Interviewer: How does a binder grip a surface where aromatic rings, prolines and leucines lie among polar side chains and backbone groups that need hydrogen-bond partners? That is the problem posed by this site on the CUB domain of human Kremen protein 1.

The target sequence is: CGGNYSAMSSVVYSPDFPDTYATGRVCYWTIRVPGASHIHFSFPLFDIRDSADMVELLDGYTHRVLARFHGRSRPPLSFNVSLDFVILYFFSDRINQAQGFAVLYQAV

The starting nanobody is: EVQLLESGGGEVQPGGSLRLSCAASGFTFSTNFMSWYRQAPGKQREWVSTIFLAGITRYAESVKGRFTISRDNAKNTLYLQMSSLRAEDTAVYYCAALDPDYTATSTDDESSYAYWGQGTLVTVKP

Here is the predicted structure of the unmutated complex.
């Protein structure tokens, strides 16, 4: 699971979407839109129920964690990242499953 | 103001087909998730189908292979093509939209949908 995104906007879904995500997943996606001043993210769906399954956003250049979301620390509806290259990570543990997430991005 | 308006309901023979439409306004249709629900007389409202972005769809087991959900973002319209209709498909059909101001916790839970149409009646005659 995972992929590389370079479009001005798109949607990224958790693995197996629209079905529940499987246990033991490690996925990553690159979002790189050269020339953008920032990337706007929004989560129309976030169905991750515990703190062992999580979504992380990383700075694509430094790999520093910019944000970490899970069942006990849910994302805001939307936010901006002042970068043109971001990495999105998802990991699921071996126990709980849910519908997962949908995240829209739009580079500006 | 968000508005959803269903149309296309009517009477049909078993095995027949109908196409329902839902005209939407007052929100950004092209980036929202949309669902069809139905309520038969004397029963609880039940989920039928959801359409997501990028061509992803999901269906209740009872309608898989017979119903097709689709959308036309240029017309802000959601559709439900129903075929091989059966008596148990008799219901009022509703379209529904997630609240665009909140992150949903589930797309199957009726409580995630803030906006509902008034419904269109489908009757499958014996």
């Amino acid at each position: 699971c995972g992929g590389n995104y370079s479009a001005m906007s798109s949607v990224v879904y958790s693995p197996d979407f629209p079905d529940t995500y499987a246990t033991g997943r490690v996925c990553y996606w690159t979002i790189r839109v050269p020339g953008a001043s920032h990337i706007h993210f929004s989560f129309p769906l976030f169905d991750i129920r515990d703190s062992a399954d999580m979504v992380e956003l990383l700075d694509g250049y430094t790999h520093r964690v910019l944000a970490r979301f899970h069942g006990r620390s849910r994302p805001p509806l939307s936010f901006n990242v002042s970068l043109d290259f971001v990495i999105l990570y998802f990991f699921s543990d071996r126990i709980n499953q849910a519908q997962g997430f949908a995240v829209l991005y739009q580079a500006v | 103001e968000v508005q959803l308006l269903e149309s296309g309901g009517g009477e049909v023979q078993p095995g027949g087909s109908l196409r329902l439409s839902c005209a939407a306004s007052g929100f950004t249709f092209s980036t929202n998730f949309m669902s069809w629900y139905r309520q038969a007389p004397g029963k609880q409202r039940e989920w039928v189908s959801t359409i997501f972005l990028a061509g992803i769809t999901r269906y209740a087991e009872s309608v898989k292979g017979r119903f097709t959900i689709s959308r036309d973002n240029a017309k802000n319209t959601l559709y439900l093509q129903m075929s091989s209709l059966r008596a148990e498909d008799t219901a009022v059909y509703y379209c529904a939209a997630l609240d665009p101001d909140y992150t949903a916790t589930s797309t199957d839970d009726e409580s995630s949908y803030a906006y509902w149409g008034q419904g269109t009646l489908v009757t499958v005659k014996p």

Designer: It begins with CDR2 against the target's Tyr13, Phe17 and Pro18, and CDR3 along the target's Phe43 to Phe46. Numbering is sequential along each chain, not an antibody scheme. Every structure and outcome here is computed rather than measured.

Interviewer: What does Phe52Trp/Leu53Trp/Ala104Ile do to the nanobody?

Designer: It is predicted to be severely damaging. Originally, Phe52 rests on the target's Tyr13, Phe17 and Pro18, Leu53 meets target Val11 and Leu104, and Ala104 hydrogen-bonds backbone to backbone with target Pro44 and Phe46. The mutant has no reliable placement. Crowding is plausible, since all three side chains grow, but none can be singled out.

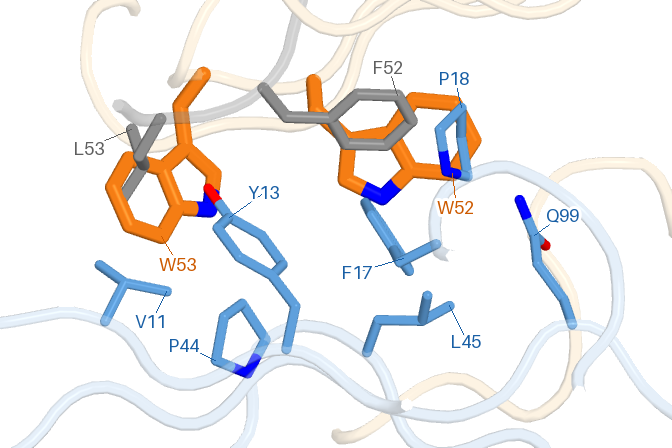
Phe52Trp and Leu53Trp near target Val11, Tyr13, Phe17 and Pro18, with old side chains gray, new ones orange and target residues blue. In every panel, a dashed line is a polar contact in that particular model; the discussion ignores those that don't recur across predictions.

Interviewer: And Phe52Tyr/Thr103Val?

Designer: The pair is predicted to be tolerated, with binding about unchanged, so the starting design stays. Tyr52 keeps the ring contacts and adds a hydrogen bond to target Gln99. Val103 gives up threonine's bond to the backbone of target Phe43, but reaches target Leu77 and bonds through its own backbone to target Arg74. The binder's Thr107 loses its backbone bond to target Gln99, so gains and losses may cancel.

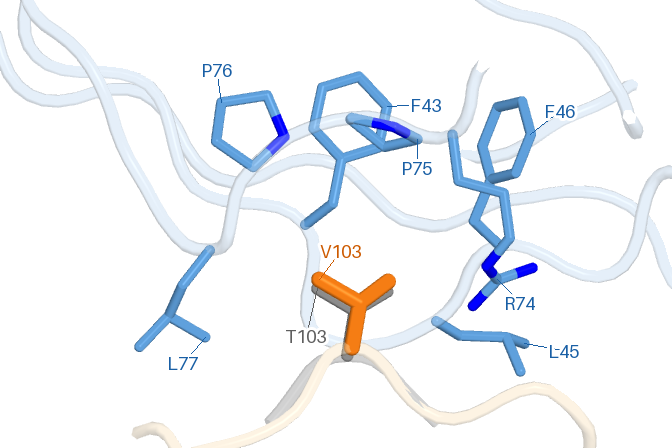
Thr103Val among target Phe43, Leu45, Phe46, Arg74 and Leu77.

Interviewer: How about Arg58Val/Ala104Trp?

Designer: That brings a large predicted loss. Beforehand, Arg58 lies against target Pro18 and Ala104 sits close to the target backbone. Afterwards, the binding arrangement is too uncertain to read. Tryptophan may not fit where the backbones meet, though Val58 could also contribute.

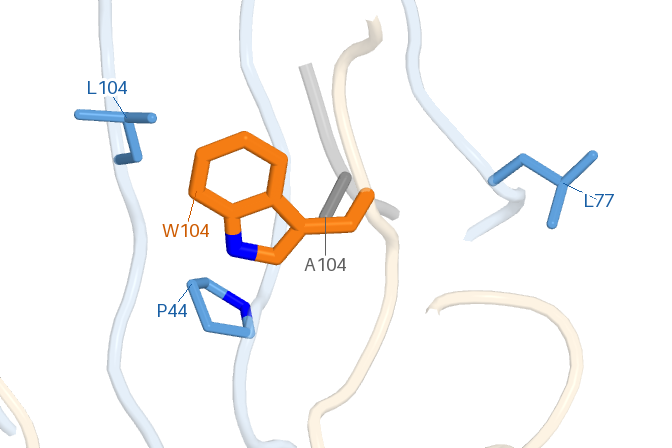
Ala104Trp with target Pro44, Leu77 and Leu104, the old binder overlaid on the new pose.

Interviewer: What happens with Thr105Val/Thr107Ser, in CDR3?

Designer: This design is predicted to bind far worse. Ser107 keeps the hydrogen bonds to target Gln99 but loses threonine's packing against target Leu45. Binder residue 105 only grazes the target, including Asp47 and Arg74, before and after. Valine may suit those charged neighbours poorly, but the contacts hardly explain so large a drop.

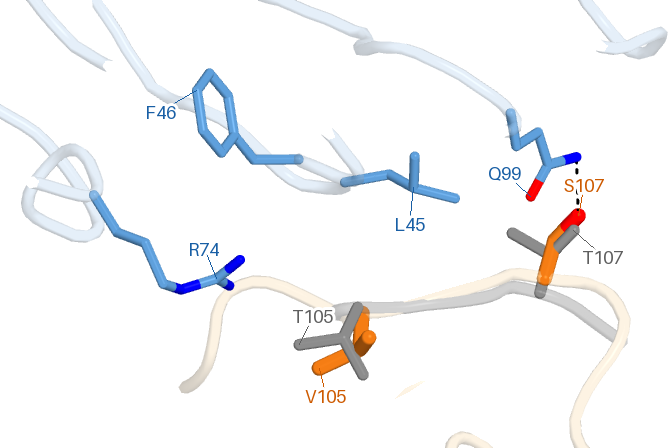
Thr105Val and Thr107Ser beside target Leu45, Phe46, Arg74 and Gln99.

Interviewer: And Arg58Lys/Asp101Asn/Thr103Val?

Designer: A slight predicted gain makes this the best design so far. Lys58 retains the contact with target Pro18, and Asn101, like the aspartate, only brushes target Leu77. Val103 keeps the target's Phe43, Leu45 and Phe46, again adding Leu77 and the backbone bond to Arg74, while the binder's Ala104 gains target Leu45. Valine seems suited to those hydrophobic surroundings, although its contribution is not isolated.

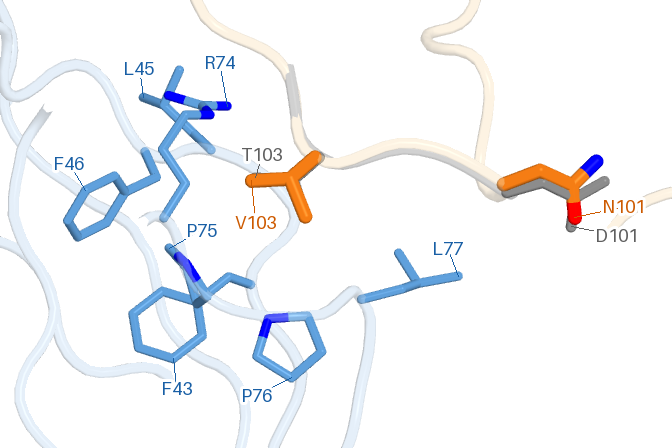
Thr103Val and Asp101Asn near target Phe43, Phe46, Arg74 and Leu77.

Interviewer: From there, what about Ala54Met/Val103Tyr?

Designer: It is predicted to diminish binding sharply. Met54, like alanine, scarcely reaches target Val11. Tyr103 hydrogen-bonds to the backbone of target Pro75, Pro76 and Leu77, but leaves target Leu45 and Phe46. The new bonds may be poor compensation for that hydrophobic packing.

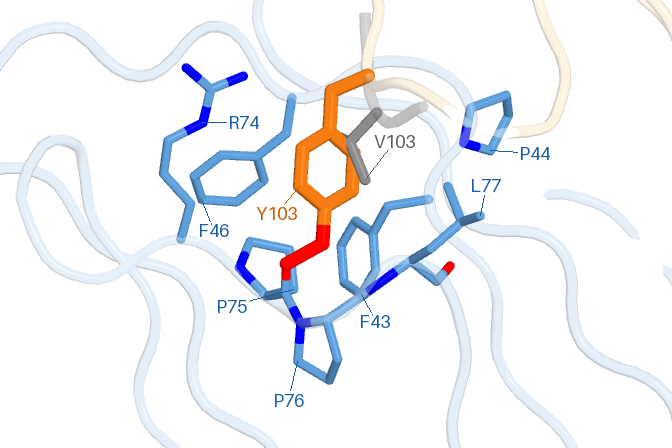
Val103Tyr with target Phe43, Phe46 and Arg74 through Leu77.

Interviewer: What comes of Phe52Tyr/Ile56Val, in CDR2?

Designer: It is predicted to be slightly advantageous, and both mutations carry forward. The smaller Val56 still covers target Tyr13, Phe17 and Pro18. Tyr52 stays against target Phe17 and Pro18 and adds a hydrogen bond to target Gln99. That bond may help, though the earlier design containing it shows no net gain.

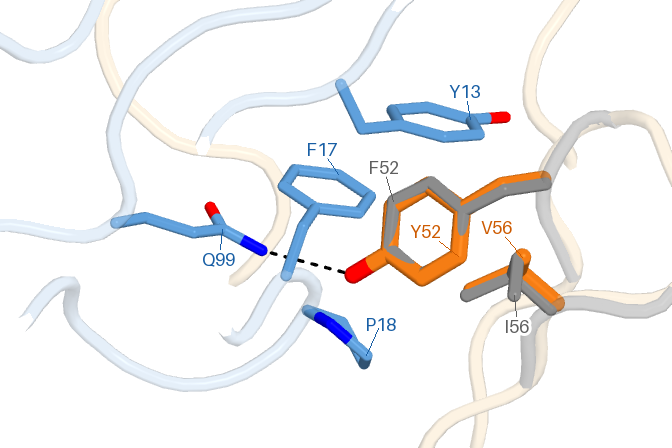
Phe52Tyr and Ile56Val beside target Tyr13, Phe17, Pro18 and Gln99.

Interviewer: How does Ala104Tyr/Thr105Asn fare?

Designer: It is predicted to bind worse than the best design so far. Tyr104 preserves the backbone bonds, and Asn105 gains a hydrogen bond to target Arg74. However, alanine's contact with target Leu45 disappears, and the binder's Val103 loses target Leu45 and Phe46. The bulky ring may be displacing this stretch of CDR3.

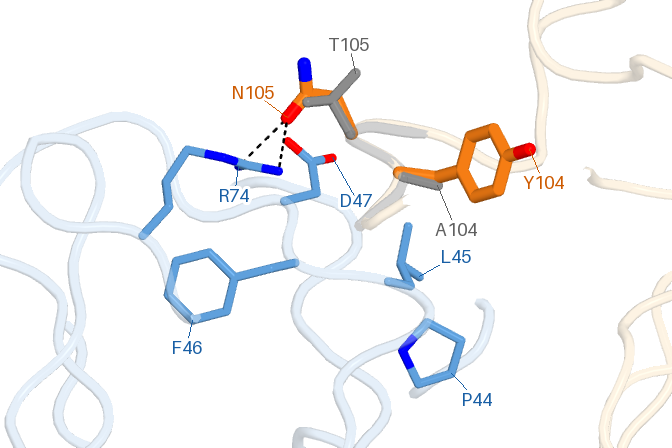
Ala104Tyr and Thr105Asn along target Pro44 through Asp47 and Arg74.

Interviewer: And Pro100Asn/Thr107Ser?

Designer: These are predicted to boost binding slightly, and both are kept. Binder residue 100 remains at the fringe of target Leu77. Ser107 holds the hydrogen bond to target Gln99 but loses target Leu45, while the binder's Thr105 settles against target Arg74. The contacts offer no clear reason for the gain. Serine is evidently acceptable here, which casts suspicion on Thr105Val in the earlier pairing.

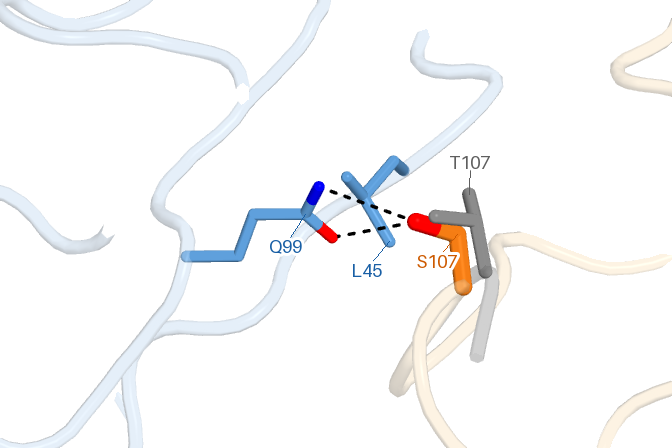
Thr107Ser with target Leu45 and Gln99.

Interviewer: What about Ala54Glu/Tyr102Arg/Asp108Glu?

Designer: This gives a clear predicted gain and becomes the best design so far. Where alanine hardly meets the target, Glu54 lies against its Val11 and hydrogen-bonds to its Ser10, plausibly because glutamate offers a carbon stem with a polar tip. Binder residue 102 stays peripheral, and Glu108 has no lasting contact. Elsewhere, the binder's Phe33, Leu98 and Ser107 gain packing with target Ala102, Pro44 and Leu45, respectively. Glu54 is the most visible explanation, but the three mutations share the credit.

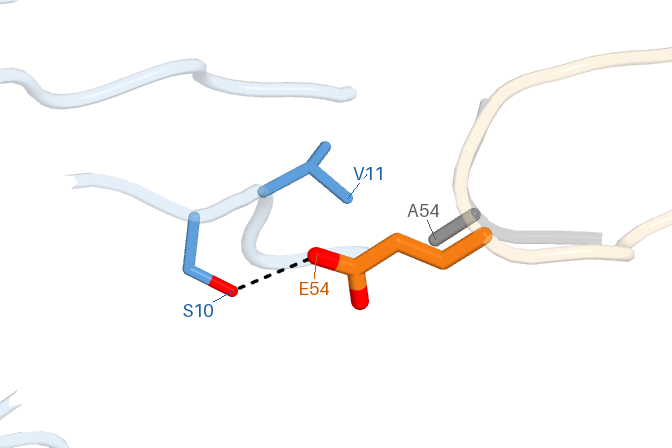
Ala54Glu beside target Ser10 and Val11.

Interviewer: What follows from Tyr52Trp/Ser106Phe?

Designer: Predicted binding falls steeply. Trp52 keeps the ring contacts but loses the hydrogen bond to target Gln99, against which the binder's new Phe106 now rests. The binder's Thr31, Phe33 and Leu98 all lose packing, although its Lys58 gains a salt bridge to target Asp19. The added bulk may shift the whole binding face.

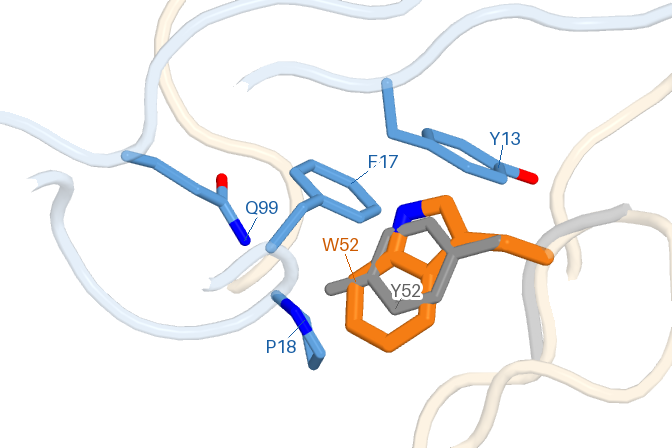
Tyr52Trp with target Tyr13, Phe17, Pro18 and Gln99.

Interviewer: And Tyr52Ser/Asn100Lys?

Designer: That combination is predicted to be highly damaging, and no dependable bound structure emerges. Serine is probably too small to replace tyrosine's ring against target Tyr13, Phe17 and Pro18. The binder's Asn100 makes little contact beforehand, but an effect of lysine cannot be excluded.

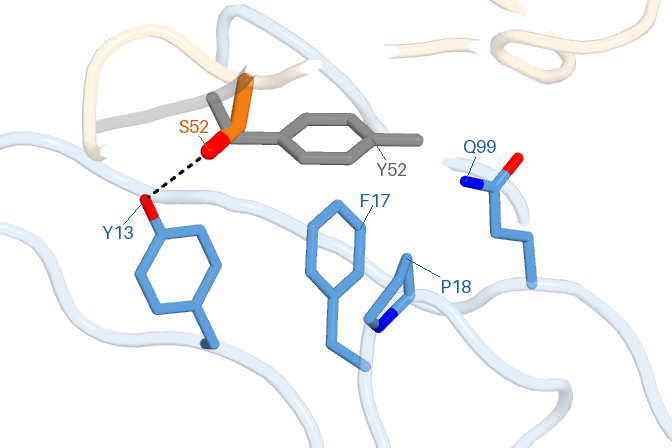
Tyr52Ser near target Tyr13, Phe17, Pro18 and Gln99.

Interviewer: How about Tyr52Phe/Leu98Glu?

Designer: The predicted loss is large. Phe52 keeps its packing but cannot bond to target Gln99. Glu98 largely gives up leucine's contact with target Pro44, and the binder's Phe33 loses target Pro44 and Ala102. A charge probably suits this nonpolar cluster badly.

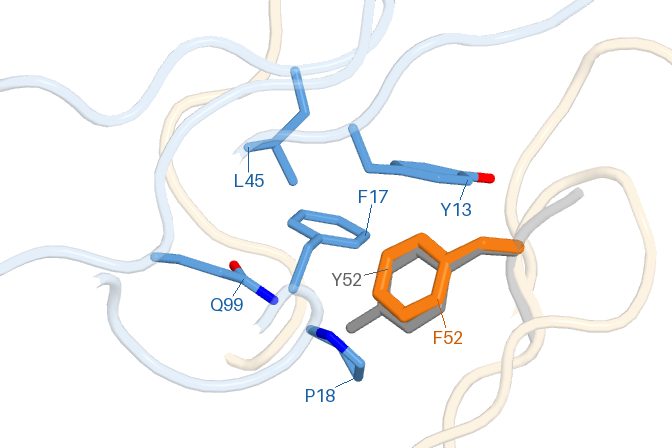
Tyr52Phe with target Tyr13, Phe17, Pro18, Leu45 and Gln99.

Interviewer: And Tyr52Phe/Val56Ile?

Designer: It is predicted to be tolerated, with no real change, so Tyr52 and Val56 remain. Both replacements cover target Tyr13, Phe17 and Pro18 as before. Tyrosine's bond to target Gln99 and some packing against target Leu45 go, while the binder's Ser107 gains a backbone bond to that glutamine. The hydroxyl thus looks dispensable, pointing to Leu98Glu as the likelier problem in the previous design.

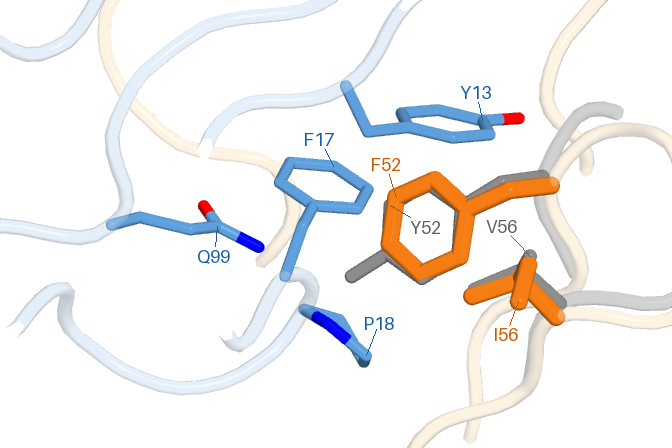
Tyr52Phe and Val56Ile beside target Tyr13, Phe17, Pro18 and Gln99.

Interviewer: What does Thr31Ile/Glu54Gly/Thr105Asn do?

Designer: It is predicted to diminish binding and is not kept. In CDR1, Ile31 touches target Leu104 just as threonine does. Gly54 forfeits target Ser10 and Val11. Asn105 again bonds to target Arg74, but the binder's Val103 loses its own bond to that arginine, and its Leu98 leaves target Pro44. Either Gly54 or Asn105 could account for the loss.

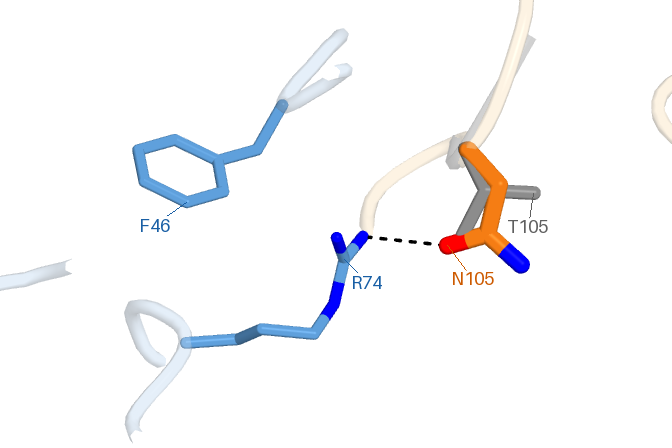
Thr105Asn with target Phe46 and Arg74.

Interviewer: Which design is best overall?

Designer: The one carrying Phe52Tyr/Ala54Glu/Ile56Val/Arg58Lys/Pro100Asn/Asp101Asn/Tyr102Arg/Thr103Val/Thr107Ser/Asp108Glu. It is predicted to bind far better than the starting nanobody, with a confidently modelled interface.

Its sequence is: EVQLLESGGGEVQPGGSLRLSCAASGFTFSTNFMSWYRQAPGKQREWVSTIYLEGVTKYAESVKGRFTISRDNAKNTLYLQMSSLRAEDTAVYYCAALDNNRVATSSEDESSYAYWGQGTLVTVKP

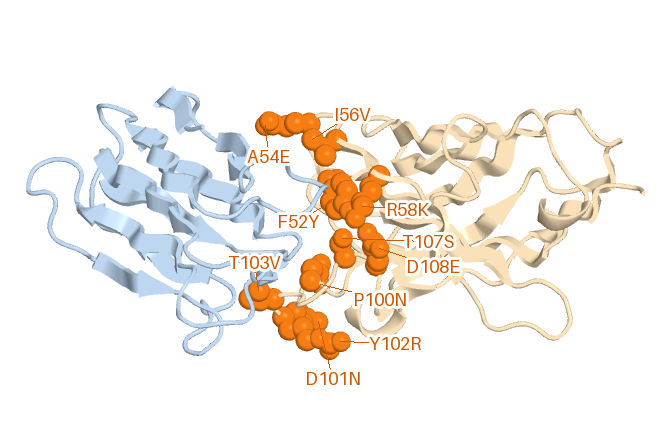
The whole final complex, with the target pale blue, the binder pale orange and side chains that differ from the start as orange spheres.

Interviewer: So what does this target want from a binder?

Designer: In CDR2, the predictions favor phenylalanine or tyrosine at 52 and valine or isoleucine at 56, covering the target's Tyr13, Phe17 and Pro18. Beside them, Leu53 and Glu54 meet target Val11 and hydrogen-bond to target Tyr13 and Ser10, respectively.

In CDR3, they favor a compact Val103 among the target's Phe43, Leu45, Phe46 and Leu77, a small Ala104 where the backbones pair, threonine at 105, and a small hydroxyl side chain at 107 for target Gln99. The binder's Leu98 and its CDR1 residue Phe33 supply nonpolar cover for target Pro44.

They disfavor designs with tryptophan or serine at binder position 52, bulk at 103 or 104, or glutamate at 98, though each comes with other mutations. Extra hydrogen bonds or a salt bridge do not rescue predicted binding in the designs that disrupt this central packing most.